# Mutations in a nanobody designed against a TGS domain-containing protein

The target is a TGS domain-containing protein from Gammaproteobacteria.

Target sequence: GRIMELPKGSTAVDFAYAVPTDVGNSCIACRINRRLAPLSEPLQSGSTVEIVSAPGARPNPTWLNFVVTGKARTHIRHALKLQR

Starting nanobody, numbered sequentially rather than by an antibody scheme: QVQLVESGGGSVQAGGSLRLSCAASGYTSSIYGMGWFRQAPGKEREGVAALSTRIGMTYYADSVKGRFTVSLDNAKNTVYLQMNSLKPEDTALYYCAAKKRGYVIGLDAYIYDYWGQGTQVTVSA

All structures and changes in binding described here are computed predictions, not measurements.

## Round 1: Y59W

Tyr59, in the binder's CDR2, rests against target Gly46 and Ser47 and hydrogen-bonds to the Ser47 backbone. Applied to this binder, Y59W is predicted to benefit binding, and it enters the working design.

Tryptophan keeps the hydrogen bond and lies along target Leu43, Ser45 and Gly46. The indole may fit this loop better than the phenol does, although contacts also shift elsewhere, including the loss of those from binder Tyr32 and Arg54.

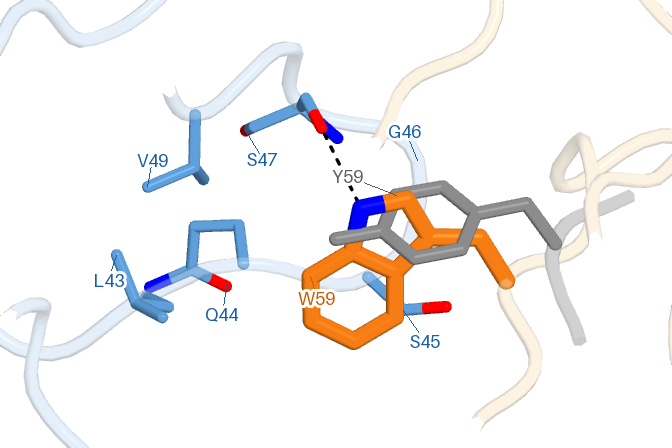
Y59W beside target Leu43 to Ser47 and Val49, with the old side chain gray, the new one orange and target residues blue. Here and below, any dashes link polar atoms that lie close in one sampled model; the description keeps to bonds found in a majority of the models.

## Round 2: G106S

Gly106, in the binder's CDR3, only grazes target Ser47 and Thr48. Given G106S, the model expects greatly diminished binding, so glycine stays.

The variant cannot be placed reliably on the target. Its neighbors, binder Ile105 and Leu107, lie close against the target, so there is probably little room for a side chain between them.

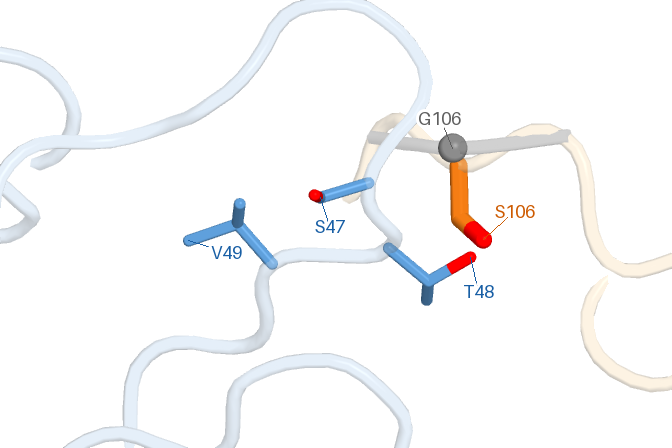
G106S overlaid on the working design's pose, with target Ser47, Thr48 and Val49.

## Round 3: Y110D

The binder's CDR3 residue Tyr110 contacts target Arg34 and Thr48. The Y110D variant shows sharply reduced predicted binding and is set aside.

No dependable binding mode emerges. Although aspartate could in principle pair with arginine, the site seems to need the reach and flat surface of the ring.

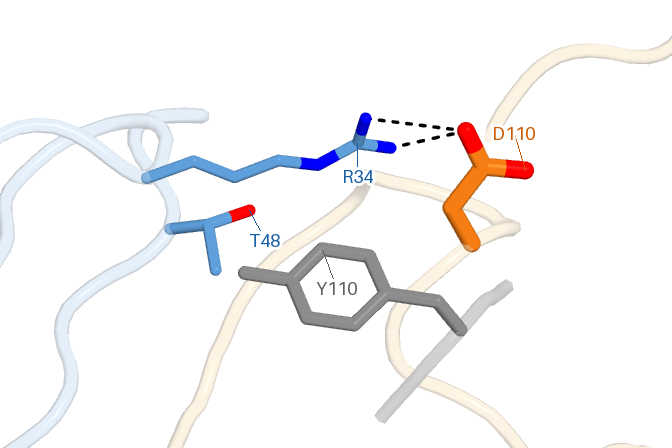
Y110D with target Arg34 and Thr48.

## Round 4: S52L

Ser52, in the binder's CDR2, makes no persistent contact with the target. With S52L in place, the binder is predicted to outperform the working design, and the mutation is carried forward.

Leucine reaches target Phe15, a helix residue also contacted by binder Met57 and Ile105. Replacing a small polar group with hydrocarbon probably fills out this hydrophobic cluster.

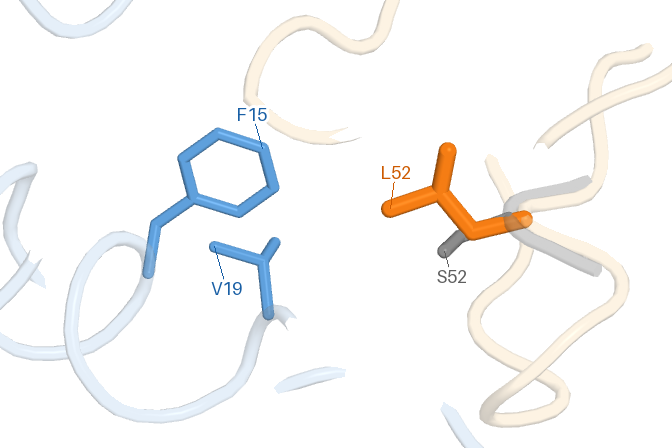
S52L with target Phe15 and Val19.

## Round 5: I55V

Ile55, in the binder's CDR2, sits against target Val19 and Pro20. The predicted consequence of I55V for complex formation is negligible, and isoleucine is retained.

Valine touches target Val19 but no longer Pro20. It is shorter yet still hydrophobic and branched at the beta carbon, which may be enough here.

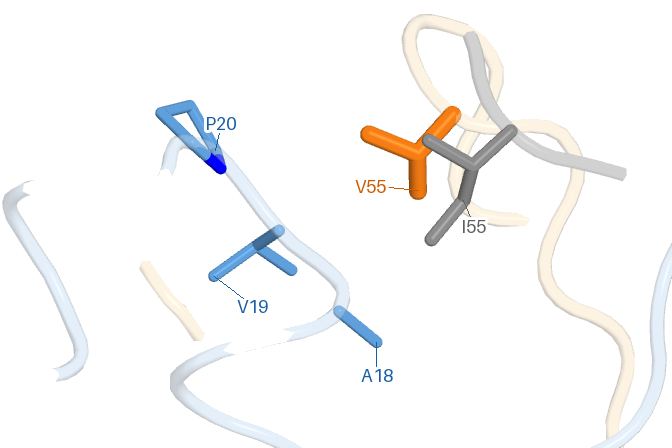
I55V with target Ala18, Val19 and Pro20.

## Round 6: Y103D

The binder's CDR3 residue Tyr103 leans on target Glu50 and forms a backbone hydrogen bond with target Ile51. Introduced into this binder, Y103D is a predicted improvement and joins Y59W and S52L in the working design.

Aspartate preserves the backbone pairing and contacts target Val23 instead of Glu50, while binder Asp108 gains a backbone hydrogen bond to target Thr48. The ring is evidently dispensable, but these contacts do not explain why an acid is favored.

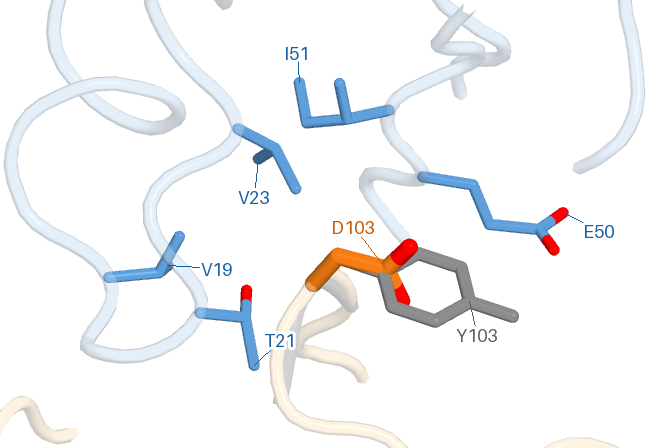
Y103D with target Val19, Thr21, Val23, Glu50 and Ile51.

## Round 7: W59Y

Binder Trp59 now spans target Leu43 to Gly46 and hydrogen-bonds to the Ser47 backbone. The reversion W59Y is predicted to be highly detrimental to binding, so tryptophan remains.

Tyrosine touches only target Gly46 and Ser47, this time without the hydrogen bond. The result agrees with round 1 and suggests that the phenol fits this loop poorly.

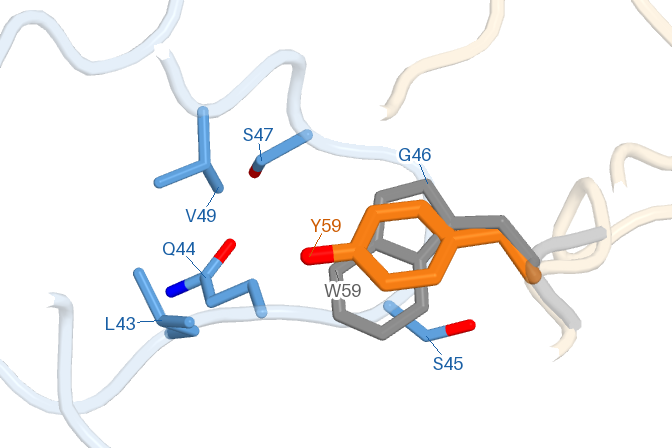
W59Y with target Leu43 to Ser47 and Val49.

## Round 8: G106R

Binder Gly106 lies at the edge of contact with target Ser47 and Thr48. Given G106R, the model expects far weaker binding, and the mutation is dropped.

As with serine, no convincing complex is obtained. Arginine's length and charge offer no rescue, consistent with a need for glycine's small size or backbone freedom.

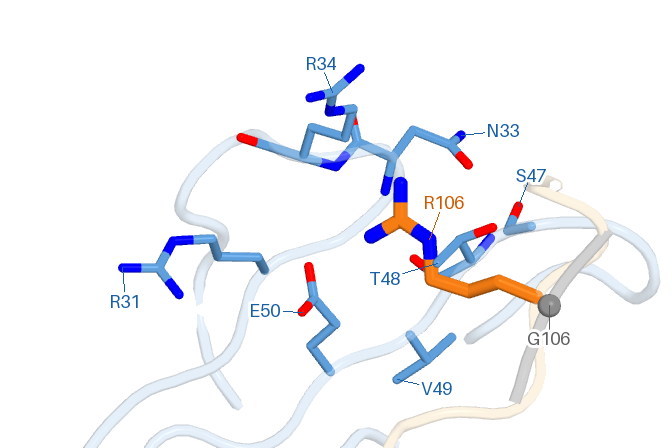
G106R overlaid on the working design's pose, with target Arg31, Asn33, Arg34 and Ser47 to Glu50.

## Round 9: G56W

Gly56, in the binder's CDR2, makes a backbone hydrogen bond with target Met4. The G56W variant shows reduced predicted binding and is not kept.

Tryptophan meets target Gly1 and Arg2, but the hydrogen bond disappears, as does the contact between binder Met57 and target Met4. A side chain here likely disturbs the close approach of the two backbones.

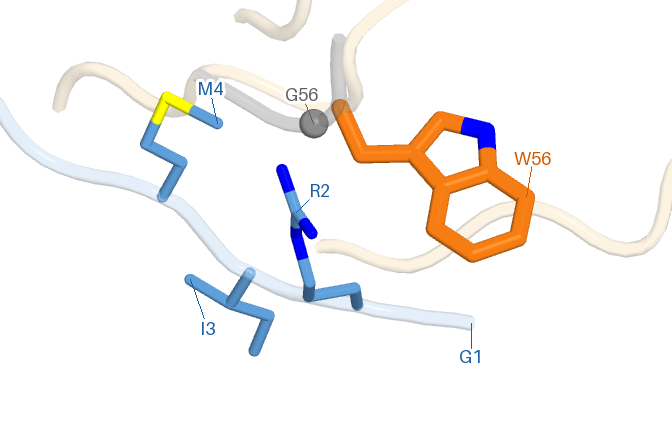
G56W with target Gly1, Arg2, Ile3 and Met4.

## Round 10: L107S

The binder's CDR3 residue Leu107 covers target Gly46, and its backbone hydrogen-bonds to target Thr48. With L107S in place, the binder is predicted to fall far short of the working design, which is left unchanged.

Serine keeps the bond to Thr48 and adds one to the Gly46 backbone. However, binder Trp59 loses target Gln44 and Ser45, and binder Tyr60 loses its backbone bond to Ser45. Leucine's bulk may support this neighboring patch in a way that a hydrogen bond cannot.

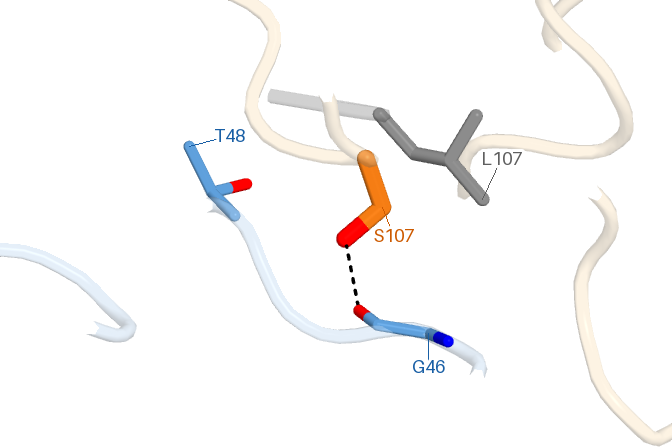
L107S with target Gly46 and Thr48.

## Round 11: I55L

In the current working design, binder Ile55 contacts target Pro20. The predicted consequence of I55L for complex formation is a large loss, so isoleucine stays.

Leucine touches more of the target, from Ala18 to Pro20, yet binder Met57 loses target Met4, and binder Asp108 and Ile111 loosen their hold on target Thr48. Since valine is tolerated, beta branching may matter, with leucine's different shape shifting the whole binder.

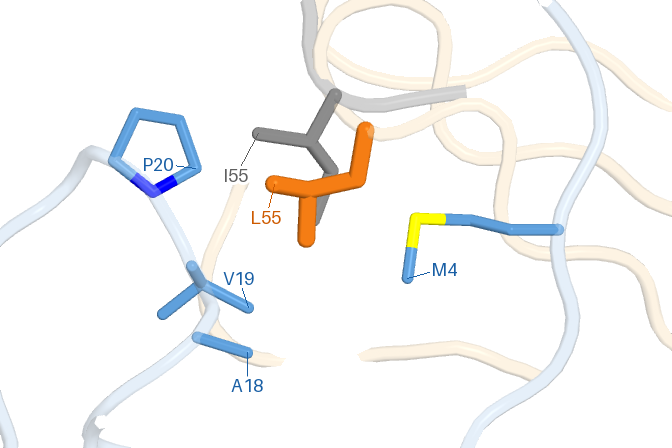
I55L with target Met4, Ala18, Val19 and Pro20.

## Round 12: I105M

Ile105, in the binder's CDR3, presses against target Phe15 and pairs through its backbone with target Val49. Introduced into this binder, I105M is a predicted setback and is discarded.

Methionine keeps both interactions, and binder Asp62 gains a hydrogen bond to target Ser45. But binder Leu52 parts from Phe15, and binder Trp59 from target Gln44 and Ser45. The longer, flexible chain may unsettle the hydrophobic cluster.

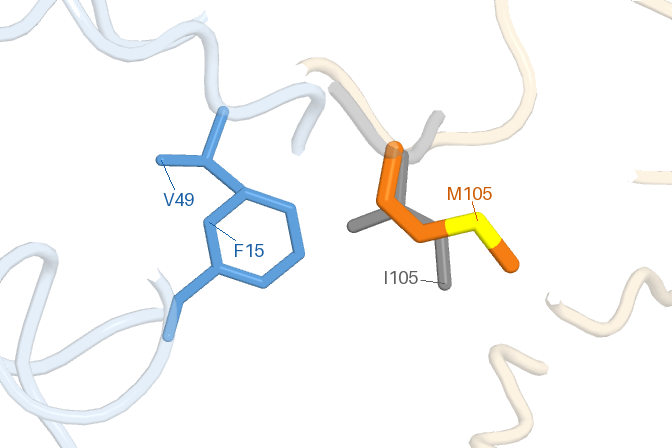
I105M with target Phe15 and Val49.

## Round 13: W59M

Binder Trp59 lies along target Leu43 to Gly46, hydrogen-bonded to the Ser47 backbone. Applied to this binder, W59M is predicted to be roughly neutral, and the working design keeps tryptophan.

Methionine contacts only target Gly46 and Ser47, as tyrosine does in round 7, yet fares much better. The contacts do not account for this difference, and neither the indole's reach nor its hydrogen bond appears indispensable.

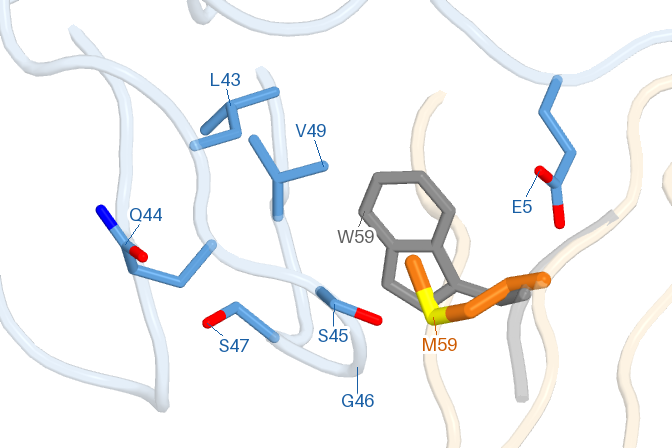
W59M with target Glu5, Leu43 to Ser47 and Val49.

## Round 14: G106Y

Binder Gly106 brushes target Ser47 and Thr48. Given G106Y, the model expects severely diminished binding, and glycine is again retained.

The model finds no trustworthy placement. Small polar, charged and aromatic replacements all behave alike, suggesting that the presence of a side chain is itself the problem.

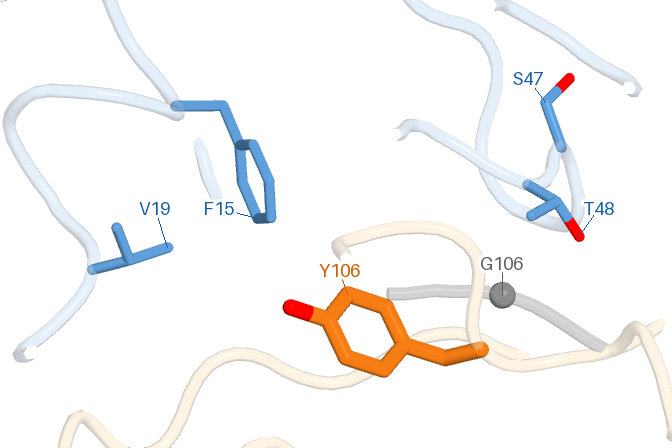
G106Y overlaid on the working design's pose, with target Phe15, Val19, Ser47 and Thr48.

## Round 15: G56D

Binder Gly56 pairs with the backbone of target Met4. The G56D variant shows weaker predicted binding and is not adopted.

Aspartate touches target Arg2 without a salt bridge, and the backbone pairing is lost. Binder Leu52, Met57 and Thr58 also lose target Phe15, Met4 and Ile3, respectively. As with tryptophan, the likely cause is a disturbed CDR2 backbone.

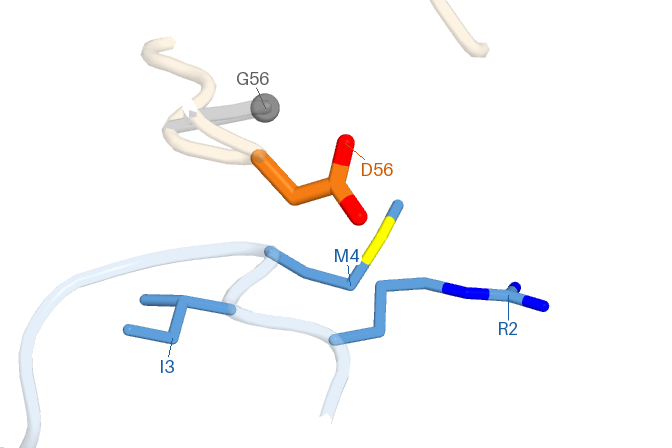
G56D with target Arg2, Ile3 and Met4.

## Round 16: D108E

The binder's CDR3 residue Asp108 rests on target Thr48, hydrogen-bonding to it through both side chain and backbone. With D108E in place, the binder is predicted to about match the working design, which keeps aspartate.

Glutamate gives up the backbone bond but retains the side-chain bond and reaches target Arg34. A carboxylate of either length seems able to serve the threonine.

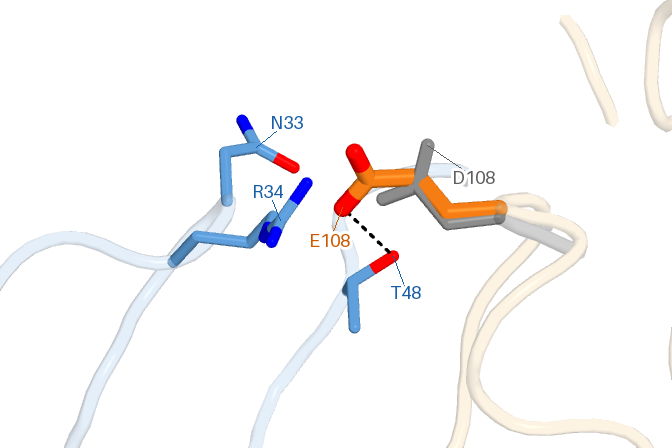
D108E with target Asn33, Arg34 and Thr48.

## Round 17: R101Y

Arg101, in the binder's CDR3, forms a salt bridge with target Glu50. The predicted consequence of R101Y for complex formation is a large loss, and arginine stays.

Tyrosine finds no lasting partner. Binder Tyr32 also loses target Thr21, and binder Asp108 and Ile111 lose interactions with target Thr48. The charge pair probably helps anchor CDR3 against the target strand.

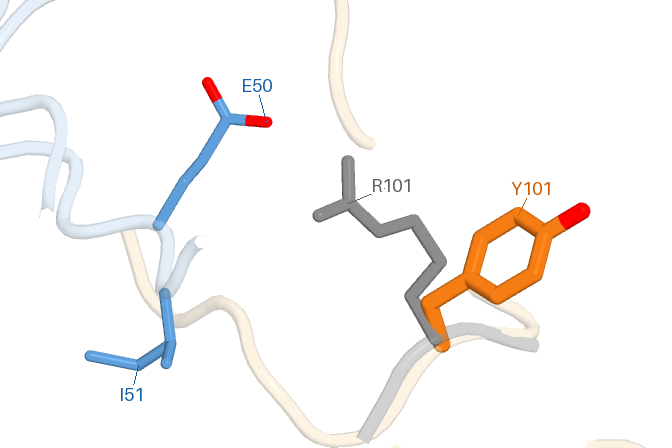
R101Y with target Glu50 and Ile51.

## Round 18: D108F

Binder Asp108 engages target Thr48 with its carboxylate and its backbone. Introduced into this binder, D108F is a predicted setback and is not carried forward.

Phenylalanine spreads over target Asn33, Arg34 and Thr48 and keeps the backbone bond, but it cannot make the side-chain bond. Taken with the glutamate result, this suggests that the polar interaction matters more than added surface.

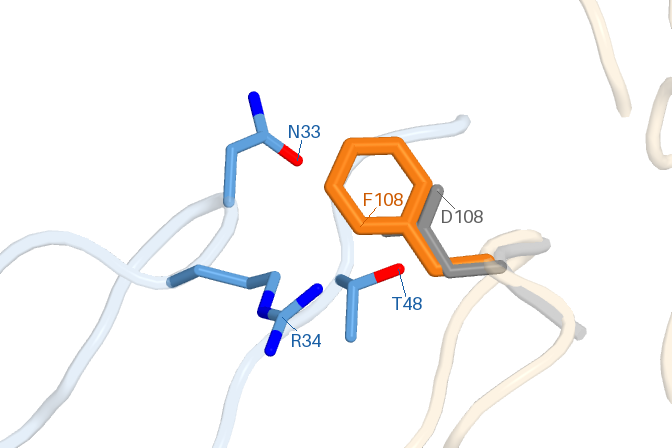
D108F with target Asn33, Arg34 and Thr48.

## Round 19: M57L

Met57, in the binder's CDR2, nestles among target Met4, Leu6 and Phe15. M57L is predicted to be about neutral for binding, and methionine is kept.

Leucine maintains these contacts and adds target Glu5. The site appears to accept either of these similarly sized hydrophobic side chains.

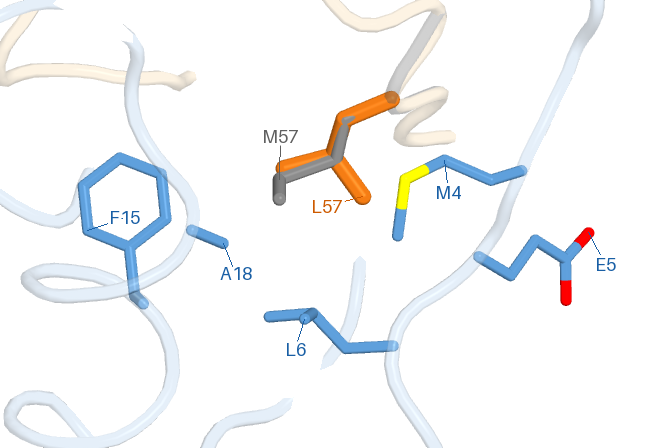
M57L with target Met4, Glu5, Leu6, Phe15 and Ala18.

## The resulting design

The best design carries S52L/Y59W/Y103D. It is predicted to bind far better than the starting nanobody, and its interface is modelled with confidence.

Final sequence: QVQLVESGGGSVQAGGSLRLSCAASGYTSSIYGMGWFRQAPGKEREGVAALLTRIGMTWYADSVKGRFTVSLDNAKNTVYLQMNSLKPEDTALYYCAAKKRGDVIGLDAYIYDYWGQGTQVTVSA

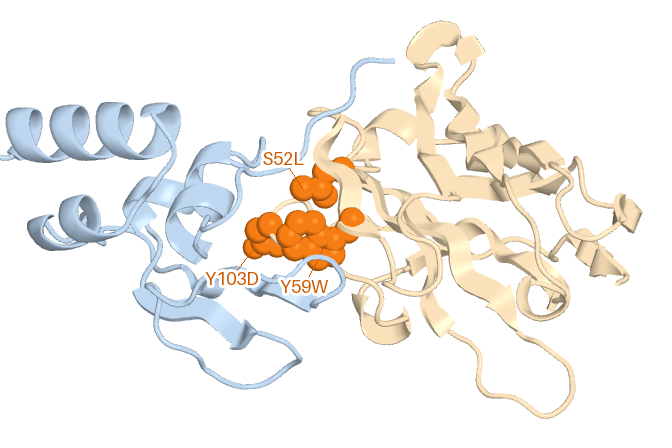
The whole final complex, with the target pale blue, the binder pale orange and the side chains of S52L/Y59W/Y103D as orange spheres.

## What the predictions favor

The predictions favor a binder that pairs its backbone with the target in two places: CDR3 along target Thr48 to Ile51, and CDR2 at target Met4. Glycine is preferred at binder position 106 in the former and position 56 in the latter.

Target Phe15 favors a hydrophobic cluster of binder Leu52, Ile105 and methionine or leucine at 57. Near target Val19 and Pro20, binder position 55 suits isoleucine or valine. The target loop from Leu43 to Ser47 is best covered by tryptophan or methionine at binder position 59, together with Leu107.

On the polar side, the predictions favor binder Arg101 opposite target Glu50, an acid at binder position 108 for target Thr48, and binder Tyr110 against target Arg34. Aspartate is preferred to tyrosine at binder position 103, for unclear reasons.

The binder changes to avoid are side chains at either glycine, leucine at 55, tyrosine at 59, methionine at 105, small polar residues at 107 or 110, and aromatic replacements for the charges at 101 and 108. A residue that touches more of the target is not necessarily favored, particularly when contacts elsewhere give way.